# Mutating a nanobody against Tsr0427

The target is the Tsr0427 protein from Cyanophyceae, or possibly one domain of it: MISKCFDDGPANVILDLSKIEFIDSSGLGILVQLAKKAQERQGQLQIVTNPRVTQTVKLVRLENFLSLQPDLATAIAKISGESPSQ

The starting binder is a nanobody (VHH): QVQLVESGGGLVQAGGSLRLSCTASGRITSNYAFAWFRQAPGKEREFLATVLWRDGITYYMDSVKGRFTISRDKGKNTVYLQMDSLKPEDTAVYYCTAVDFRTRENEYWGQGTQVTVSS

This is the structural model for those sequences.
Amino acid sequence: MISKCFDDGPANVILDLSKIEFIDSSGLGILVQLAKKAQERQGQLQIVTNPRVTQTVKLVRLENFLSLQPDLATAIAKISGESPSQ
Amino acid sequence: QVQLVESGGGLVQAGGSLRLSCTASGRITSNYAFAWFRQAPGKEREFLATVLWRDGITYYMDSVKGRFTISRDKGKNTVYLQMDSLKPEDTAVYYCTAVDFRTRENEYWGQGTQVTVSS
Repeated sequence: MISKCFDDGPANVILDLSKIEFIDSSGLGILVQLAKKAQERQGQLQIVTNPRVTQTVKLVRLENFLSLQPDLATAIAKISGESPSQ
Repeated sequence: QVQLVESGGGLVQAGGSLRLSCTASGRITSNYAFAWFRQAPGKEREFLATVLWRDGITYYMDSVKGRFTISRDKGKNTVYLQMDSLKPEDTAVYYCTAVDFRTRENEYWGQGTQVTVSS
């Protein structure tokens, strides 16, 4: 579920939240902190989401700060800077 | 139900400061988020900042980052917007909002408070 490489360097992190039924305030806070830490280290936090999590992020107005992706392939492509292979 | 009442608006000179308050009535649970918006005459409503009720985690739009601070006081059921280094373009009606993002049934809005910044 959680994909993590390079814990001690510039952190590019993919979090797979596709199977979460909802995310609470504690979880949202962690996502914001991780996104900020990734930016400070010139890395990325990419989040594989689902419609319910996406709706929650939009309701709290964090959609411009959290990078939400529909699937793992798209999240990987964002980290690599390439378009996903078809 | 939640009701929101904003206060603290008024007339201030450019470079000045104001502190807006938004007091909530009703039960505020841990899955609430509060936000401040503003709407200047003839413009669309603009999101400014958000705060997560439980832990006080905040985020700001670039237009106000560094000048505005959102915060909350759980004991007073109140959210604040501290506005420093005010500019004439900050003139607007300021709105507080709240949403229970677990239930997602309602987004609550206050009636707004006018802020006018003179040159």

On the target, the site spans helical residues Ser25, Ser26, Leu28, Gly29, Val32, Arg52, Gln55, Thr56, Leu59 and Val60, and loop residues Phe22, Ile23, Asp24, Arg61, Leu62, Asn64 and Phe65. Numbering is sequential along each chain, with no antibody scheme, and all mutations are in the binder. Every complex here is modeled, and every outcome is a prediction rather than a measurement.

## D55N/R104Q

What happens when two charged binder residues become neutral amides?

The pair is expected to help. In CDR2, Asp55 only grazes target Ser26, whereas Asn55 rests against target Ser25 and hydrogen bonds to its backbone. In CDR3, Gln104 keeps the packing of Arg104 against target Gln55 and Leu59, and trades a hydrogen bond to target Gln55 for one to Thr56. It also removes a positive charge near target Arg52, which may relieve repulsion. Neither mutation can be credited alone, and both carry forward.

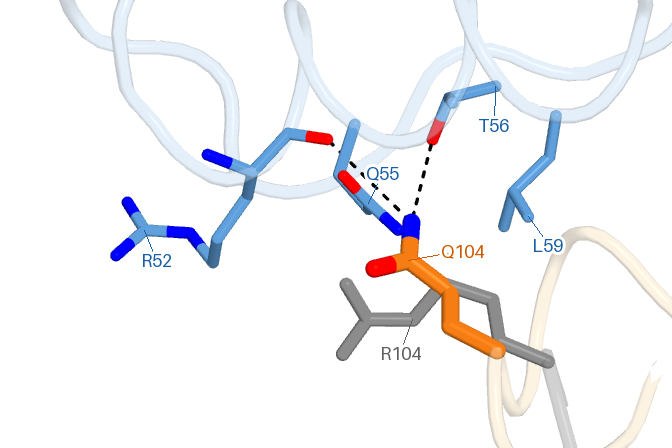
R104Q beside target Arg52, Gln55, Thr56 and Leu59, with the old side chain gray, the new one orange and target residues blue. These views use one predicted model apiece and draw its polar contacts as dashes; the description keeps to bonds found in a majority of the models.

## V99L

How does a slightly longer side chain fare at CDR3 position 99?

It is predicted to weaken binding greatly. Leucine meets target Leu59 just as valine does, but binder Thr50 loses its hydrogen bond to the backbone of target Val60, and binder Leu52 and Asn55 stop packing against target Ser25. The added bulk may nudge CDR2 out of place.

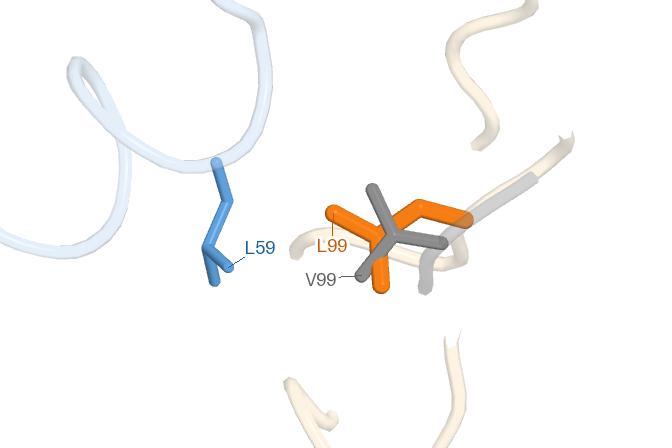
V99L beside target Leu59.

## Y59V/V99W

What if binder position 59 shrinks while position 99 grows?

This variant is far less likely to bind, by the model, and has no reliable pose. Tyr59 in CDR2 normally covers target Leu62 and Phe65. Valine may fall short of them, or tryptophan may crowd the space where Val99 meets target Leu59.

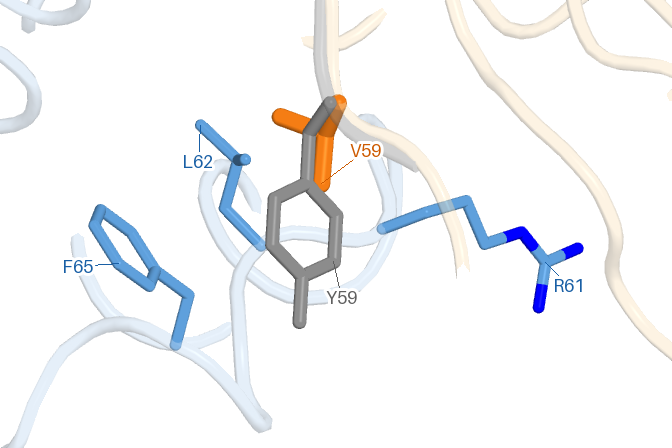
Y59V laid on the earlier design's pose, near target Arg61, Leu62 and Phe65.

## L52F

What does an aromatic ring do at CDR2 position 52?

The predicted effect is negative. Phenylalanine touches target Ser25, Leu28 and Val60 as leucine does, and binder Arg54 gains a salt bridge to target Asp24. However, binder Thr50 loses its packing on target Arg61, and binder Phe101 parts from target Leu59. The ring seems to fit at its neighbors' expense.

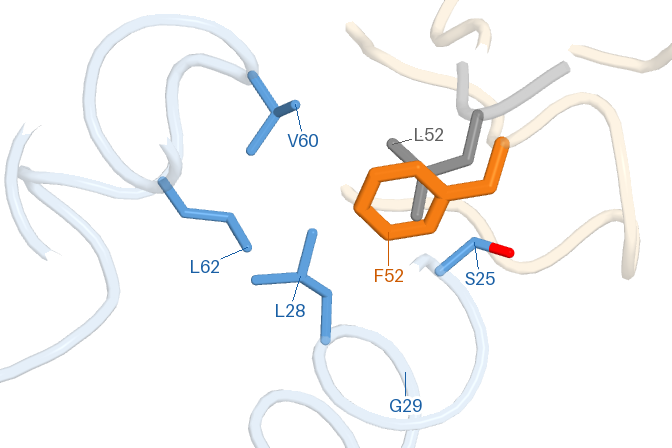
L52F among target Ser25, Leu28, Gly29, Val60 and Leu62.

## L52H/R102L

What follows from histidine at binder position 52 and leucine at 102?

Together they are expected to hurt badly, and the model cannot place the binder with confidence. Polar histidine probably suits target Leu28 and Val60 poorly, though replacing Arg102, the CDR3 residue against target Phe22, could also contribute.

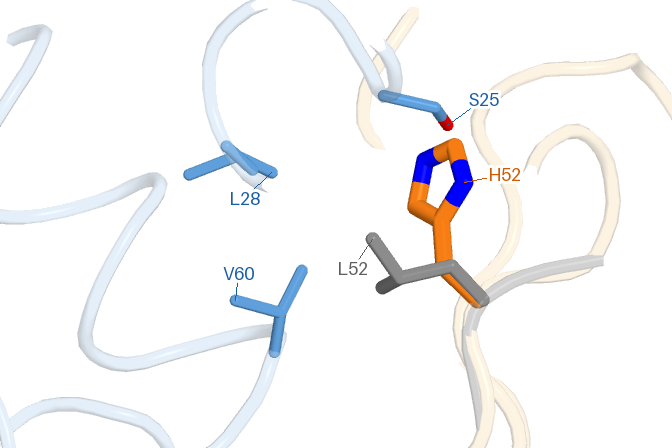
L52H laid on the earlier design's pose, near target Ser25, Leu28 and Val60.

## F101H

How does histidine perform at CDR3 position 101?

It is predicted to weaken binding sharply, with no dependable pose. Phe101 lies among target Phe22, Asp24, Leu28, Thr56, Leu59 and Val60. A smaller, more polar ring would probably fill this largely nonpolar pocket less well and cost more to remove from water.

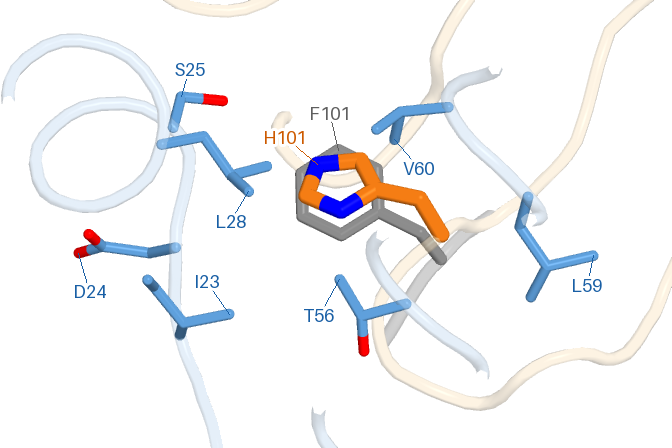
F101H laid on the earlier design's pose, amid target Ile23, Asp24, Ser25, Leu28, Thr56, Leu59 and Val60.

## E107P

What happens when proline replaces a glutamate in CDR3?

The predicted effect is positive, and Pro107 joins the best design so far. Glu107 forms a salt bridge with target Arg61, while proline makes no lasting target contact. Binder Tyr59 newly touches target Asn64, but the contacts do not really explain the gain. Proline restricts the backbone and might steady the loop.

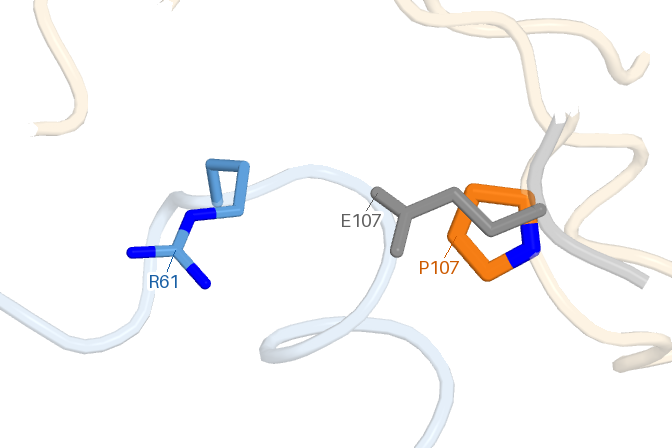
E107P near target Arg61.

## A35W

What does a large side chain do at CDR1 position 35?

It is expected to hurt. Ala35 only brushes target Arg61, whereas tryptophan packs against target Arg61 and Leu59 and hydrogen bonds to the latter's backbone. These added contacts leave the decline unexplained, although crowding is possible.

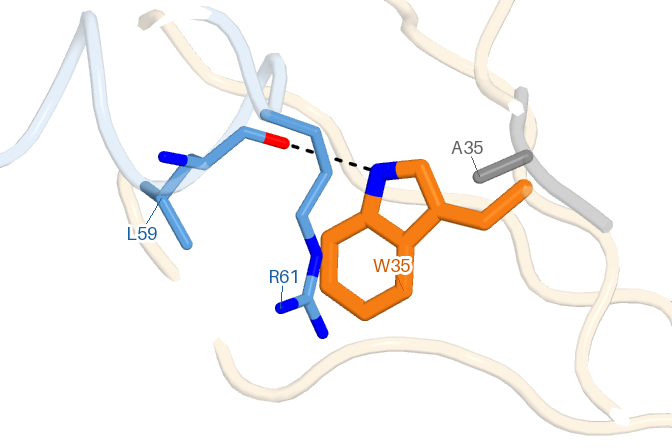
A35W beside target Leu59 and Arg61.

## A33Y/Y59F

What if binder position 33 gains a tyrosine while Tyr59 loses its hydroxyl?

The variant is much less likely to bind, by the model, and its placement is uncertain. Ala33 in CDR1 already touches target Val60, so a ring may not fit. Phenylalanine keeps the ring that meets target Leu62, Asn64 and Phe65 and seems the milder change, but the effects cannot be separated.

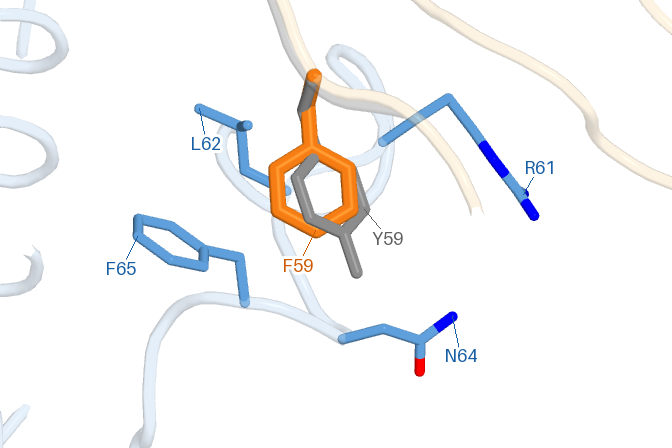
Y59F laid on the earlier design's pose, near target Arg61, Leu62, Asn64 and Phe65.

## V99L with Pro107 in place

How does binder Leu99 fare in the altered CDR3?

The predicted effect is again strongly negative. Contact with target Leu59 persists, but binder Thr50 and Gln104 lose hydrogen bonds to the backbones of target Val60 and Arg52, respectively. The repeated loss at Thr50 suggests that this position has little spare room.

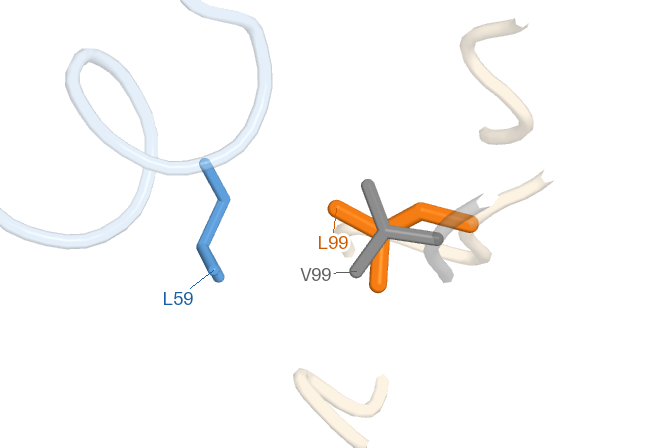
V99L next to target Leu59.

## F101W

What does a larger ring do at binder position 101?

Predicted binding is about unchanged, so Phe101 stays. Tryptophan packs against the same target residues and adds a hydrogen bond to the backbone of target Ile23. The pocket apparently accepts a larger hydrophobic ring without rewarding it.

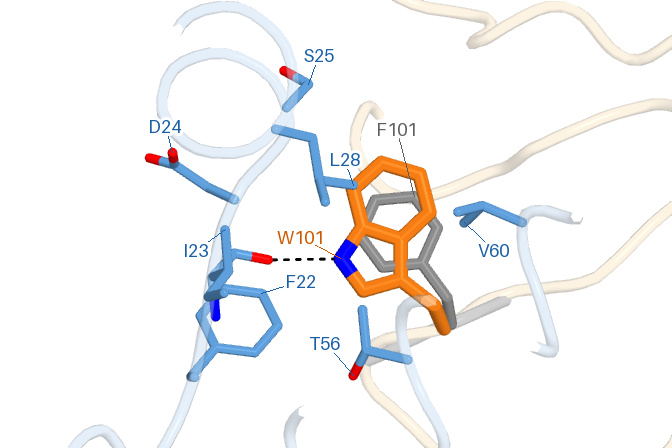
F101W amid target Phe22, Ile23, Asp24, Ser25, Leu28, Thr56 and Val60.

## I57V/Y59L

What happens when two CDR2 side chains are trimmed?

The variant is more likely to bind, by the model, and both mutations carry forward. Binder Val57 retains isoleucine's contacts with target Gly29 and Val32. Binder Leu59 still covers target Leu62 and Phe65, giving up tyrosine's contact with target Asn64. Compact aliphatic groups may fit these nonpolar surfaces more easily, though either mutation could account for the gain.

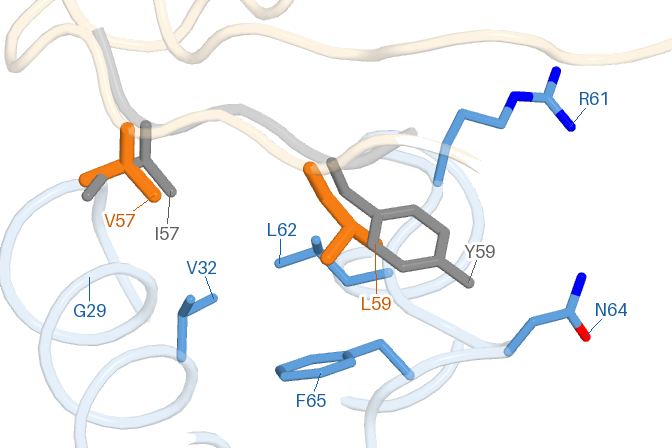
I57V/Y59L near target Gly29, Val32, Arg61, Leu62, Asn64 and Phe65.

## L59P/F101E

How do proline at binder position 59 and glutamate at 101 fare?

They are predicted to weaken binding severely. Proline still touches target Leu62 and Phe65. Glutamate hydrogen bonds to target Ser25 and retains contact with Val60, but gives up the ring's packing on target Phe22, Asp24, Leu28 and Thr56. Binder Arg102 also loses its contacts. A charge in the nonpolar pocket is a plausible cause, though proline could distort CDR2 as well.

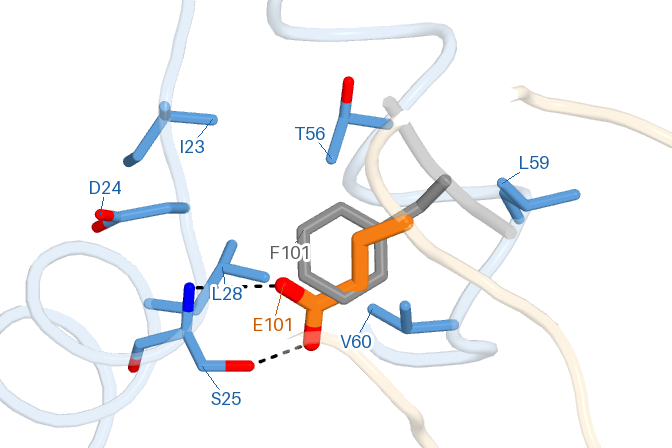
F101E amid target Ile23, Asp24, Ser25, Leu28, Thr56, Leu59 and Val60.

## L52Q

What does an amide of roughly leucine's size do at binder position 52?

It is expected to hurt greatly, and no convincing pose emerges. Leu52 packs against target Ser25, Leu28 and Val60. Since this mutation stands alone, it suggests that the spot needs hydrophobic character as well as a suitable size.

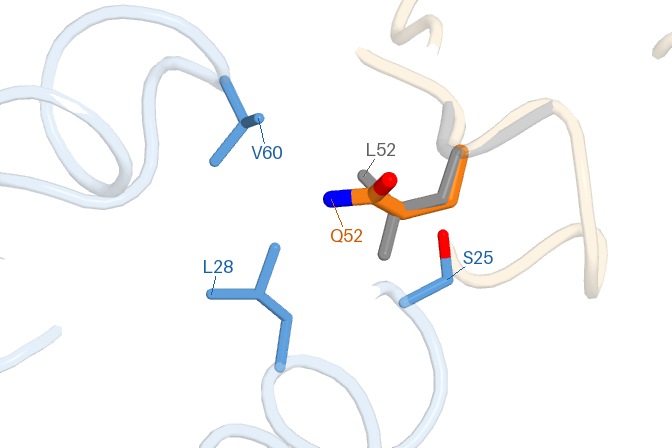
L52Q laid on the earlier design's pose, near target Ser25, Leu28 and Val60.

## F101Y/Q104E

What if CDR3 gains a hydroxyl at 101 and a negative charge at 104?

The predicted effect is strongly negative, with no trustworthy pose. Tyrosine may bury its hydroxyl without a partner. Glutamate might seem to suit target Arg52, but it cannot donate hydrogen bonds as Gln104 can, and that amide bonds to target Thr56 and the Arg52 backbone. Either mutation may be responsible.

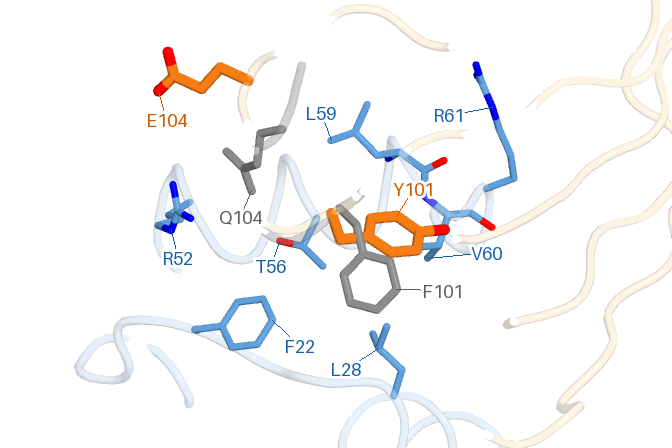
F101Y/Q104E laid on the earlier design's pose, near target Phe22, Leu28, Arg52, Thr56, Leu59, Val60 and Arg61.

## L52E/R102Q

What comes of glutamate at binder position 52 and glutamine at 102?

By the model, this variant is far less likely to bind, and its position is unresolved. Glutamate would put a charge against nonpolar target Leu28 and Val60. Glutamine might also disturb the contacts Arg102 makes with target Phe22 and the backbone of target Arg52.

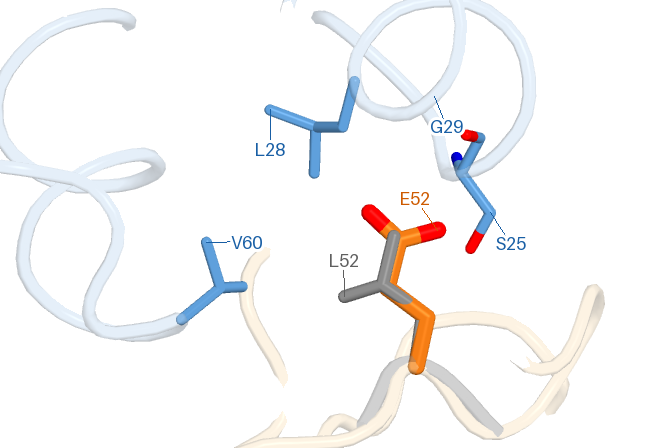
L52E laid on the earlier design's pose, near target Ser25, Leu28, Gly29 and Val60.

## L52F/R102F

What happens with phenylalanine at both of these binder positions?

The pair is expected to hurt considerably. Both residues keep their predecessors' contacts, and binder Arg54 again pairs with target Asp24. Yet binder Thr50 loses its hold on target Val60 and Arg61, and binder Val57 leaves target Gly29. This resembles the disturbance from L52F alone, though Phe102 may add to it.

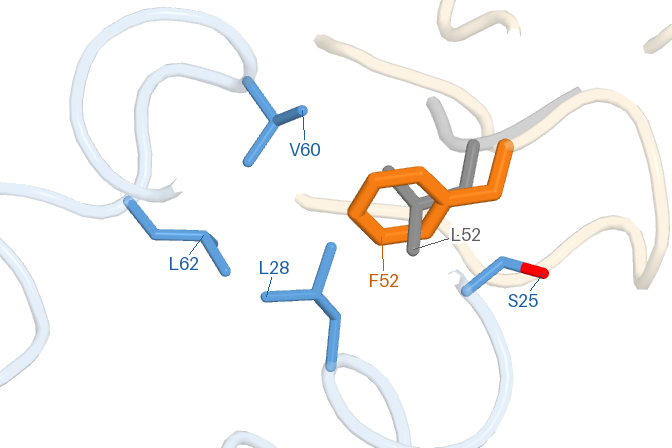
L52F beside target Ser25, Leu28, Val60 and Leu62.

## L52H/L59I

How does binder His52 fare alongside isoleucine at position 59?

The combination is predicted to weaken binding greatly and yields no credible pose. Histidine again brings polarity to target Leu28 and Val60. Isoleucine stays hydrophobic, but branches closer to the backbone and may meet target Leu62 and Phe65 differently. Its own effect is unknown.

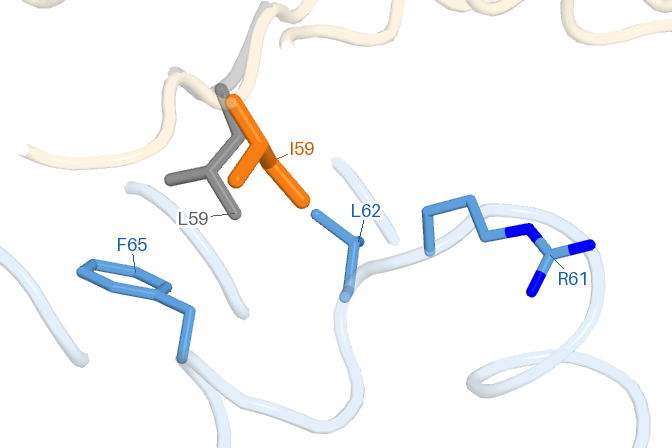
L59I laid on the earlier design's pose, near target Arg61, Leu62 and Phe65.

## The resulting design

The best design overall carries D55N/I57V/Y59L/R104Q/E107P. Its interface is modeled with confidence, and it is predicted to bind far better than the starting nanobody.

Its sequence is: QVQLVESGGGLVQAGGSLRLSCTASGRITSNYAFAWFRQAPGKEREFLATVLWRNGVTLYMDSVKGRFTISRDKGKNTVYLQMDSLKPEDTAVYYCTAVDFRTQENPYWGQGTQVTVSS

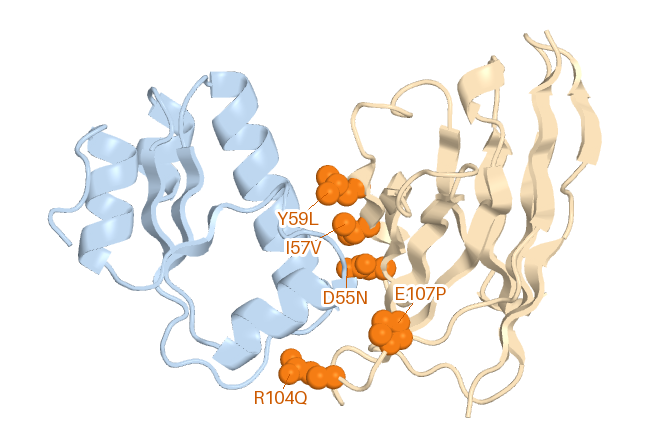
The whole final complex, with the target pale blue, the binder pale orange and side chains that differ from the start as orange spheres.

## What this target wants from a binder

The predictions favor a closely fitted hydrophobic center: leucine at binder position 52 against target Leu28 and Val60, phenylalanine or tryptophan at 101 in the adjoining pocket, and valine at 99 against target Leu59. Beside it, binder Val57 and Leu59, favored as a pair, offer compact nonpolar surfaces to target Val32, Leu62 and Phe65.

At the edges, the predictions favor neutral amides at binder positions 55 and 104, also tested together, and proline at 107 over a salt-bridging glutamate. The favored design keeps binder Arg102 against target Phe22, framework Phe37 and Phe47 against target Arg61, and the hydrogen bond from binder Thr50 to the backbone of target Val60.

They argue against polar or charged replacements at binder positions 52 and 101, and against added bulk at 35, 52, 99 and possibly 33. Extra contacts alone are a poor guide to predicted binding here, and the fit of the neighboring residues appears to matter more.